# Designing a minibinder against spermidine synthase

The target was spermidine synthase.

Target sequence: MNKTMQAKIWNHAQWVKETDPKALRGMFDELLRKAGFNVLSCTEHHFSPQGYTALWLLSESHFAVHTFPEFGRTYIELSSCNLDFYLNFLSMTKEL

Starting binder: GKSLKERLLIKKRLEQFDEFMAKVAELMNEALSKINDIEEKYERKAIYAKFAERLVKTFYELAENGEPPDEINEEITFTYEVPEN

Backbone model:
């Protein structure tokens, strides 16, 4: 028999202007740590012929970046169980 | 509607994305293996499963449609099960 539990996550997604993978990786490495997240790993994939996806696996969250050079913009998504870290991150991304 | 070039790009991304997600699953399983408390482990497993679902959904929508919402802010509540003593 199992016990049924409930969980909640907060999800944010938006477009950003930057499309260079190195710039995105460096910027979000910094922002996630500043927001309070514990980064376990970052996995990247460079698509052929173009496009880049990266995922930061966080202790109780995840953050993803998907570039679309053909559209000149990048889509980001944060899903987090920690509301405080989530809100910190959103405050840093308002003007991206 | 989509041009031949765009359809080819979408197909190539989807094929490569599935391989990327397999790597993500391996990393998630590695992180789970380090959790000793059974209730904590099952909670994290459920949360990671939800994250994987959302990552795949978002990527396929972007790859197929190319026009996701300008901004999303939402709360998601879900249930999961933990073995009883």
């Amino acid at each position: 028999m199992n016990k049924t539990m409930q969980a909640k996550i907060w999800n944010h997604a938006q477009w950003v202007k930057e499309t260079d993978p190195k710039a995105l990786r460096g910027m979000f490495d910094e922002l996630l740590r500043k927001a309070g997240f514990n980064v376990l790993s970052c996995t990247e994939h460079h698509f052929s012929p173009q496009g880049y996806t990266a995922l930061w696996l966080l202790s109780e969250s995840h953050f993803a970046v998907h570039t679309f050079p053909e559209f000149g913009r990048t889509y980001i998504e944060l899903s987090s169980c920690n509301l405080d870290f989530y809100l910190n991150f959103l405050s840093m991304t308002k003007e991206l | 509607g989509k041009s031949l070039k765009e359809r080819l790009l979408i197909k190539k991304r989807l094929e490569q994305f599935d391989e990327f997600m397999a790597k993500v699953a391996e990393l998630m399983n590695e992180a789970l293996s380090k959790i000793n408390d059974i209730e904590e482990k099952y909670e994290r497993k459920a949360i990671y499963a939800k994250f994987a679902e959302r990552l795949v959904k978002t990527f396929y929508e972007l790859a197929e449609n190319g026009e996701p919402p300008d901004e999303i802010n939402e709360e998601i509540t879900f249930t999961y099960e933990v073995p009883e003593n």

Every structure here came from a model, and every effect on binding was predicted from those structures rather than measured.

## The helices and the paired strand

We began with A to F at binder position 31, and the predicted effect was neutral. Alanine, in the first helix, had only grazed the target's L40 and L57. The ring rested against both and reached S41, but the extra contact brought no advantage, and the starting design remained the incumbent.

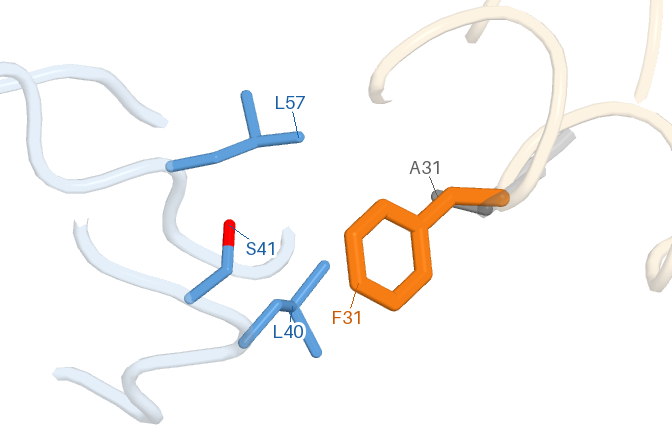
A to F at position 31, with the old side chain gray, the new one orange, and target L40, S41 and L57 blue. These views use one predicted model apiece and draw its polar contacts as dashes; some don't hold up in repeat predictions, and the text doesn't count them.

The next candidate paired Y to F at position 80 with P to S at position 83, leaving predicted binding about the same. On the binder's strand, either ring lay along target M5, Q6 and A7, so the hydroxyl seemed dispensable. Serine added a hydrogen bond to target N2. Neither change was kept.

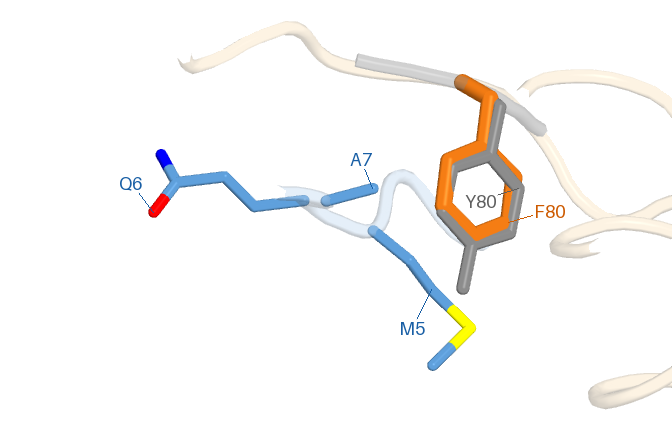
Y to F at position 80, beside target M5, Q6 and A7.

Changing I to F at position 72 made no appreciable difference to the prediction and was set aside. The ring touched target N11 and the backbone stayed paired with target A13, while a hydrogen bond to target H12 disappeared.

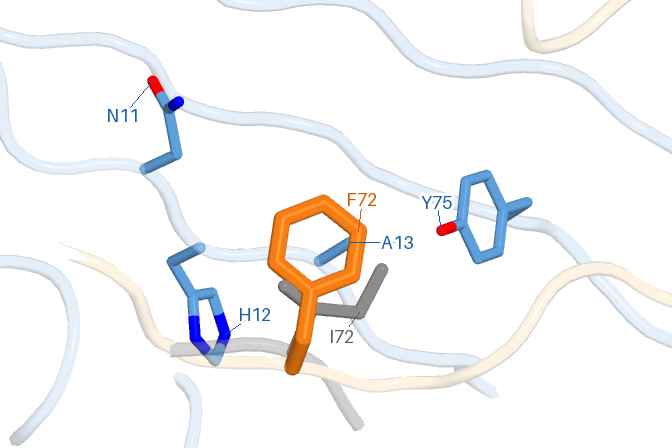
I to F at position 72, with target N11, H12, A13 and Y75.

## Along the second helix

Then came L to T at position 55, which was predicted to strengthen binding. The binder's leucine had leaned on the target's own L55. Threonine instead met target H62 and hydrogen-bonded to it, suggesting that a small polar side chain suited this spot by giving the histidine a partner. This candidate became the incumbent.

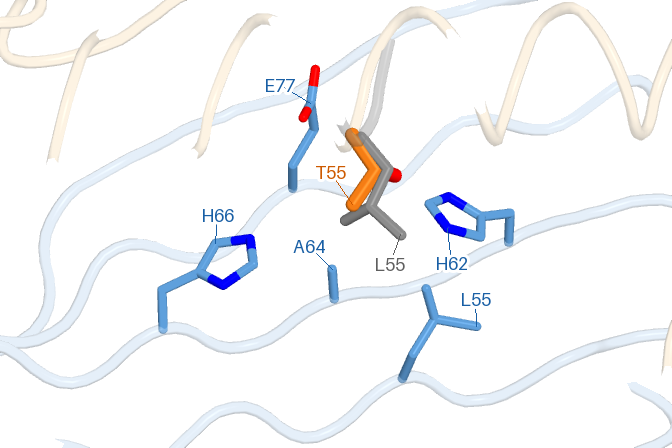
L to T at binder position 55, with target L55, H62, A64, H66 and E77.

On that background, F to T at position 51 and E to I at position 75 together had a positive predicted effect. Phenylalanine had contacted target I9, S61, H62 and S79; threonine kept the S79 contact and hydrogen-bonded to H62. Nearby, target E77 traded its bonds with binder R54 and T58 for one with binder T55. On the strand, isoleucine still lay against target K8 and W10 but gave up the salt bridge to K8. Both changes were carried forward, though this comparison could not divide the credit.

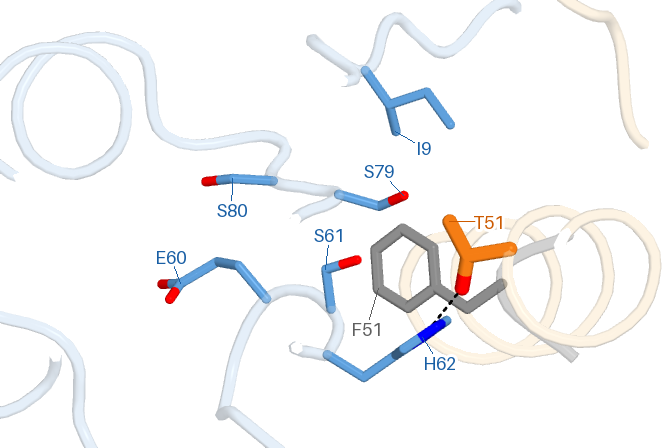
F to T at position 51, among target I9, E60, S61, H62, S79 and S80.

With L to I at position 62 and N to Q at position 85, predicted binding held level, and the incumbent stayed. Isoleucine met the same aromatic patch as leucine, the target's W15, F68 and Y75. Neither amide at position 85 made lasting contact with the target.

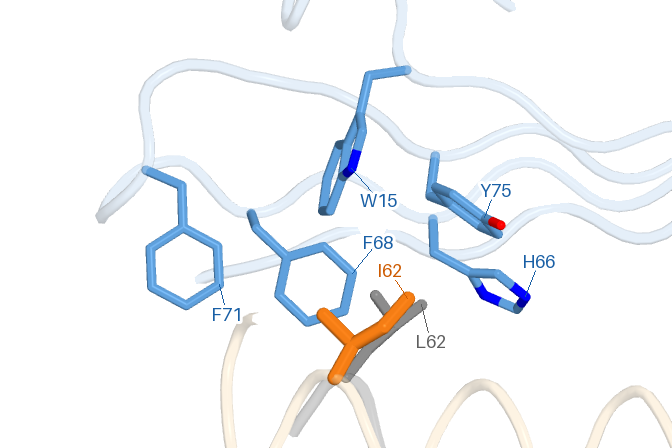
L to I at position 62, facing target W15, H66, F68, F71 and Y75.

Another candidate combined L to A at position 27 with L to I at position 62. Its predicted effect was neutral, and it was not retained. Position 62 kept its aromatic neighbors, and binder L27 had only skimmed target S41, T43 and L57, so shortening it probably sacrificed little.

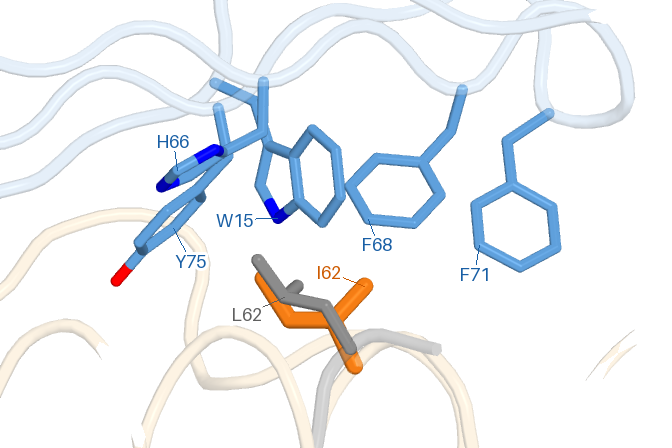
L to I at position 62, with target W15, H66, F68, F71 and Y75.

## The strand and its neighboring helix

Reverting I to E at position 75 left the prediction essentially unchanged. The salt bridge to target K8 returned, and contact with target W10 persisted. That told us something about the earlier pair: since either residue served here, the gain most likely came from threonine at position 51. The incumbent kept I75.

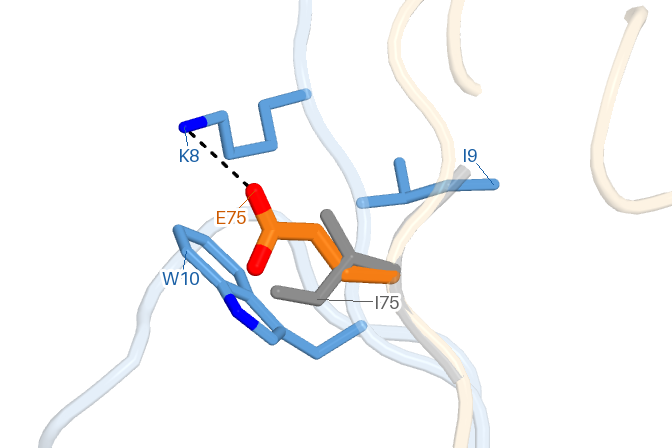
I to E at position 75, alongside target K8, I9 and W10.

Together, T to L at position 55 and I to E at position 72 were predicted to weaken binding. Leucine returned to target L55 and forfeited the hydrogen bonds to target H62 and E77. Glutamate preserved the backbone pairing with target A13 but brought its negative charge near target E77. Lost bonds or repulsion could each have contributed, and both changes were dropped.

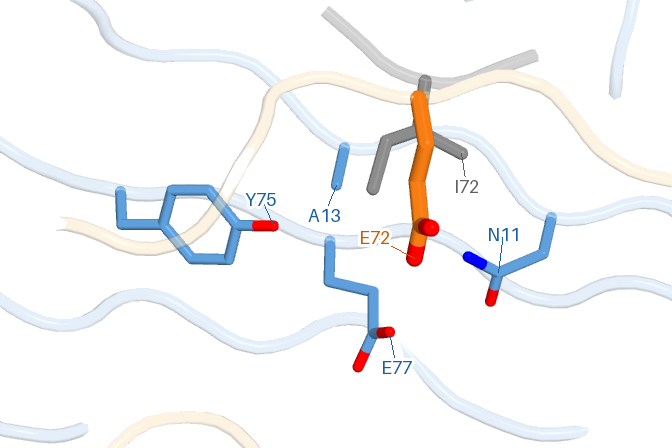
I to E at position 72, near target N11, A13, Y75 and E77.

## The first helix and the start of the strand

For F to N at position 20, the predicted effect was strongly negative. Phenylalanine had spread across the target's sheet, touching T43, E44, H45, T53, A54 and L55. Asparagine reached only H45. A small amide apparently could not replace the broad, water-excluding cover of an aromatic ring, and the incumbent kept F20.

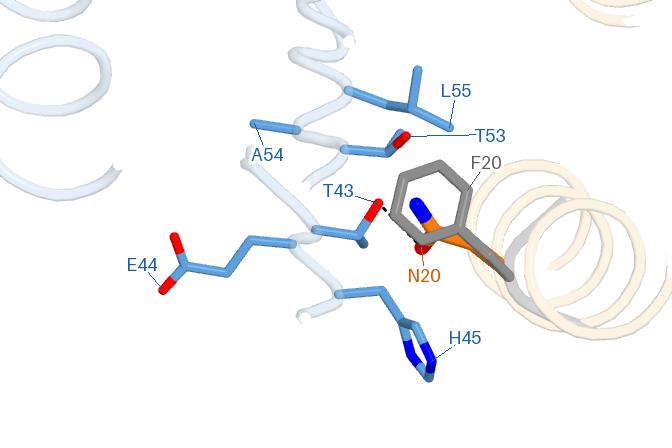
F to N at position 20, over target T43, E44, H45, T53, A54 and L55.

A candidate carrying F to I at position 17 and E to I at position 71 was predicted to weaken binding and was discarded. Binder F17 had rested on target F47, whereas isoleucine found no stable partner. At position 71, contact with target H12 dwindled to a light brush. Both sites lost something, so neither could be blamed alone.

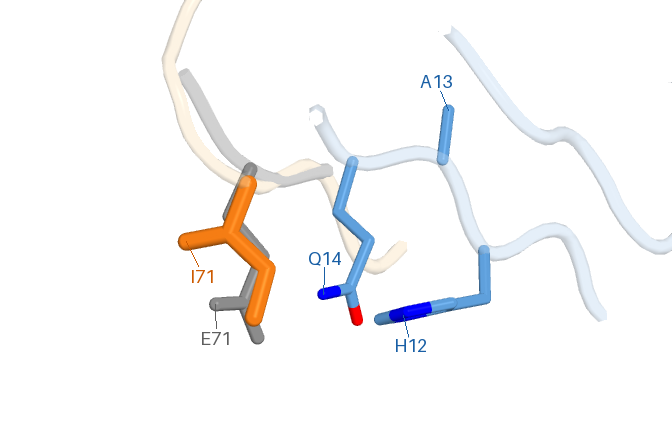
E to I at position 71, beside target H12, A13 and Q14.

Changing N to S at position 73 had a neutral predicted effect. Serine hydrogen-bonded to target H12 just as asparagine had, so either small polar residue seemed adequate. The incumbent stood.

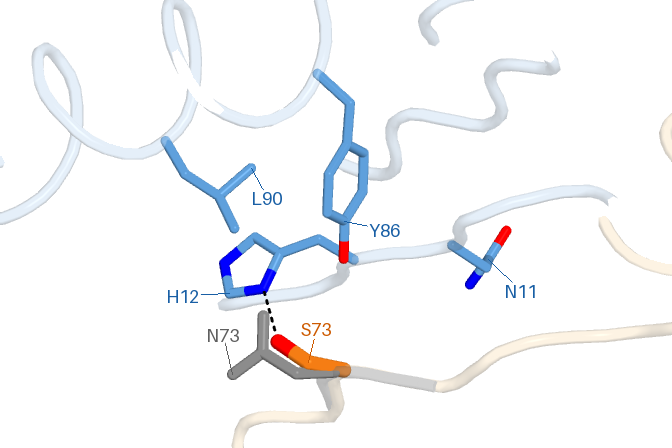
N to S at position 73, with target N11, H12, Y86 and L90.

Next, Q to N at position 16 was predicted to weaken binding substantially. Glutamine had lain against target F47 while hydrogen-bonding to target H45 and the backbone of S48. Asparagine kept the F47 contact but lost those bonds. It offered the same amide on a chain one carbon shorter, which made reach the likely explanation. Binder Q16 stayed.

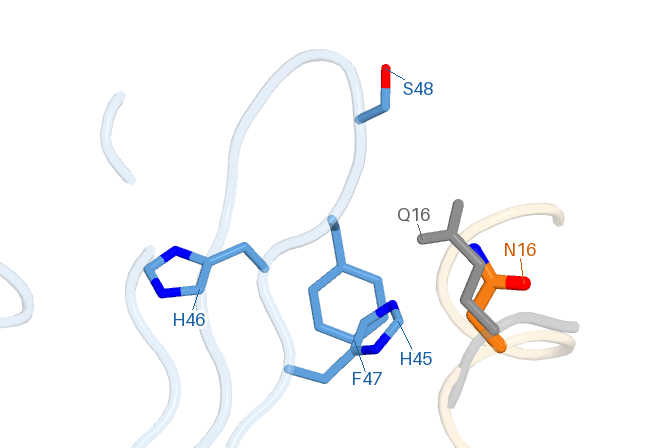
Q to N at position 16, along target H45, H46, F47 and S48.

## The loop and the strand

The predicted effect of P to I at position 68 with I to M at position 76 was neutral. In the loop, isoleucine took over proline's contacts with target W15 and Y75. Methionine lost the side-chain contacts with target I9 and N11 but held the backbone bond to I9, which may have mattered more. Neither was adopted.

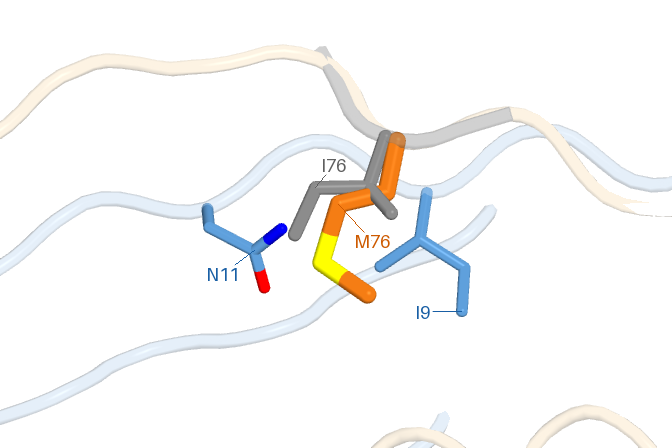
I to M at position 76, next to target I9 and N11.

Combining L to V at position 27 with I to E at position 72 scarcely moved predicted binding, so the incumbent remained. Valine stayed at the margin of the interface, and glutamate kept the backbone pairing with target A13. This pointed toward the loss of binder T55 as the trouble in the earlier candidate with E72. The inference was imperfect, because this time glutamate showed no close approach to target E77.

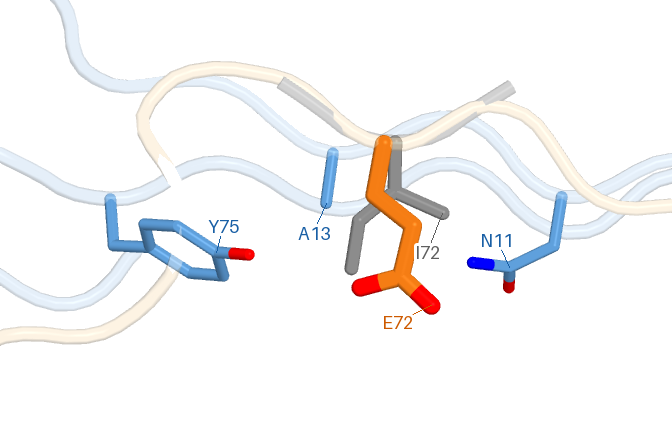
I to E at position 72, with target N11, A13 and Y75.

With P to I at position 69 and I to F at position 75, the prediction was again level, and neither change was kept. Position 69 remained only loosely in touch with target Y75. Phenylalanine lay against target K8 and W10, as isoleucine and glutamate had, marking position 75 as tolerant of quite different chemistry.

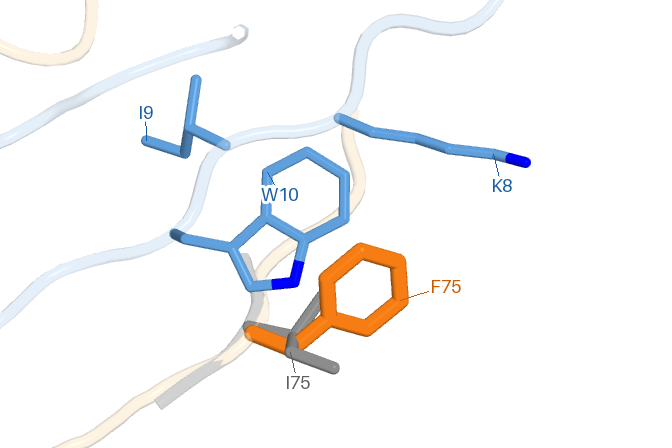
I to F at position 75, beside target K8, I9 and W10.

## The helical face

Taken alone, L to I at position 62 had a neutral predicted effect. Contacts with target W15, F68 and Y75 survived, as they had in the paired candidates. The aromatic patch appeared to accept either hydrophobic isomer, and the incumbent retained leucine.

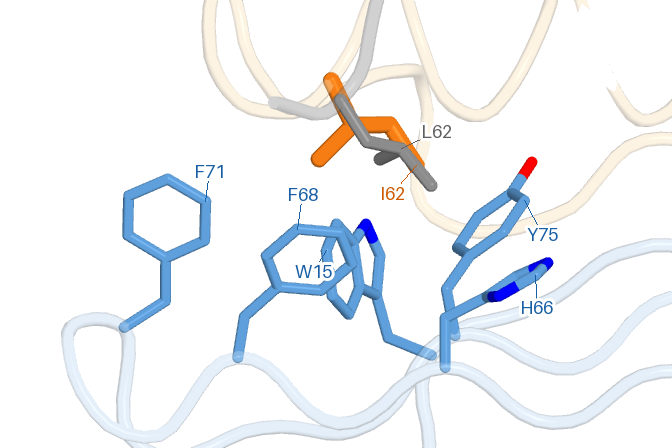
L to I at position 62, near target W15, H66, F68, F71 and Y75.

By itself, L to A at position 27 was predicted neither to strengthen nor to weaken binding, and it was passed over. Alanine lost a faint contact with target T43 and still brushed S41 and L57, consistent with a peripheral position.

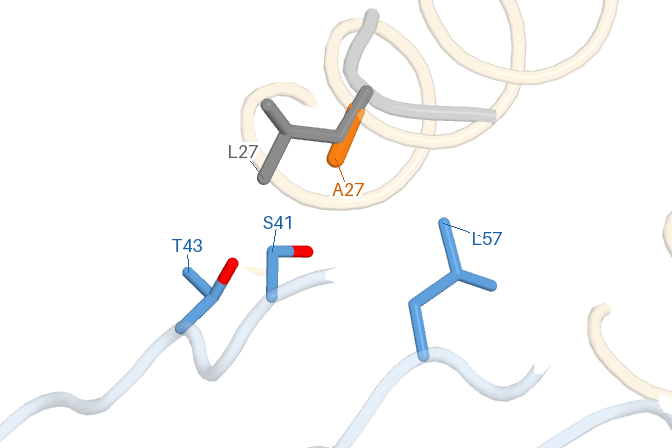
L to A at position 27, opposite target S41, T43 and L57.

For T to K at position 51 with E to R at position 71, the predicted effect was negative. Lysine stretched across target I9, S61, H62 and S79 and bonded to the backbones of E60 and S79, but lacked threonine's hydrogen bond to H62. Arginine exchanged contact with target H12 for backbone pairing with A13 and a salt bridge to E77. The added contacts did not explain the result. Confining lysine's charge may have been costly, but neither change was tested alone. The incumbent held.

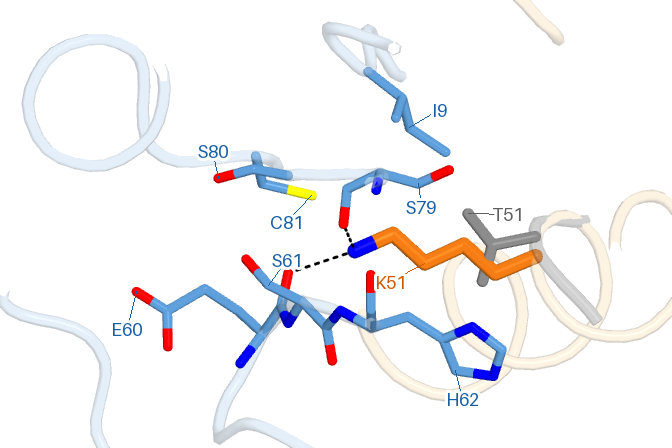
T to K at position 51, among target I9, E60, S61, H62, S79, S80 and C81.

## The whole interface

The best design overall carried L to T at position 55, F to T at position 51 and E to I at position 75. It was predicted to bind far more strongly than the start, and its interface was modelled with confidence.

Final binder: GKSLKERLLIKKRLEQFDEFMAKVAELMNEALSKINDIEEKYERKAIYAKTAERTVKTFYELAENGEPPDEINEIITFTYEVPEN

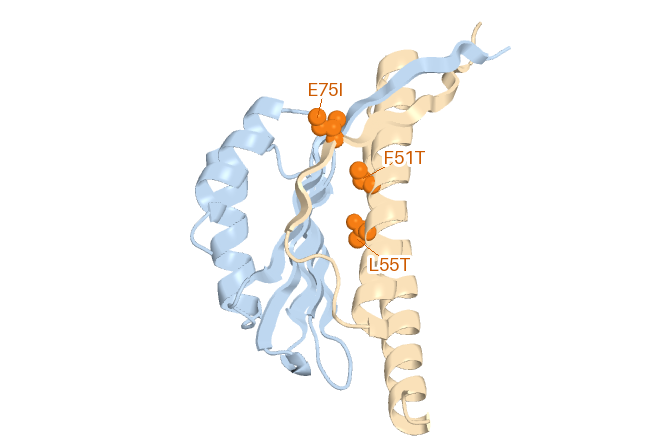
The whole final complex, with the target pale blue, the binder pale orange, and the side chains that differ from the start as orange spheres.

So what did this target want from a binder? On the first helix, the predictions favored a broad aromatic ring at position 20 to cover the target's sheet, and glutamine at position 16 to reach target H45 and S48. Asparagine at either site produced the largest predicted losses. Binder F17 also seemed worth preserving, though its replacement was never tested alone.

On the second helix, the predictions favored small hydrogen-bonding side chains, with threonines at positions 51 and 55 sharing target H62 and the latter also reaching target E77. Either leucine or isoleucine served at position 62. The binder's strand paired with the target through its backbone and tolerated the side chains tried at positions 73, 75, 76 and 80.

The things to avoid, by these predictions, were shortening the side chains at positions 16 and 20, placing leucine at position 55 and, less certainly, putting a bulky or charged residue at position 51, where the target's H62 appeared best served by a small polar partner.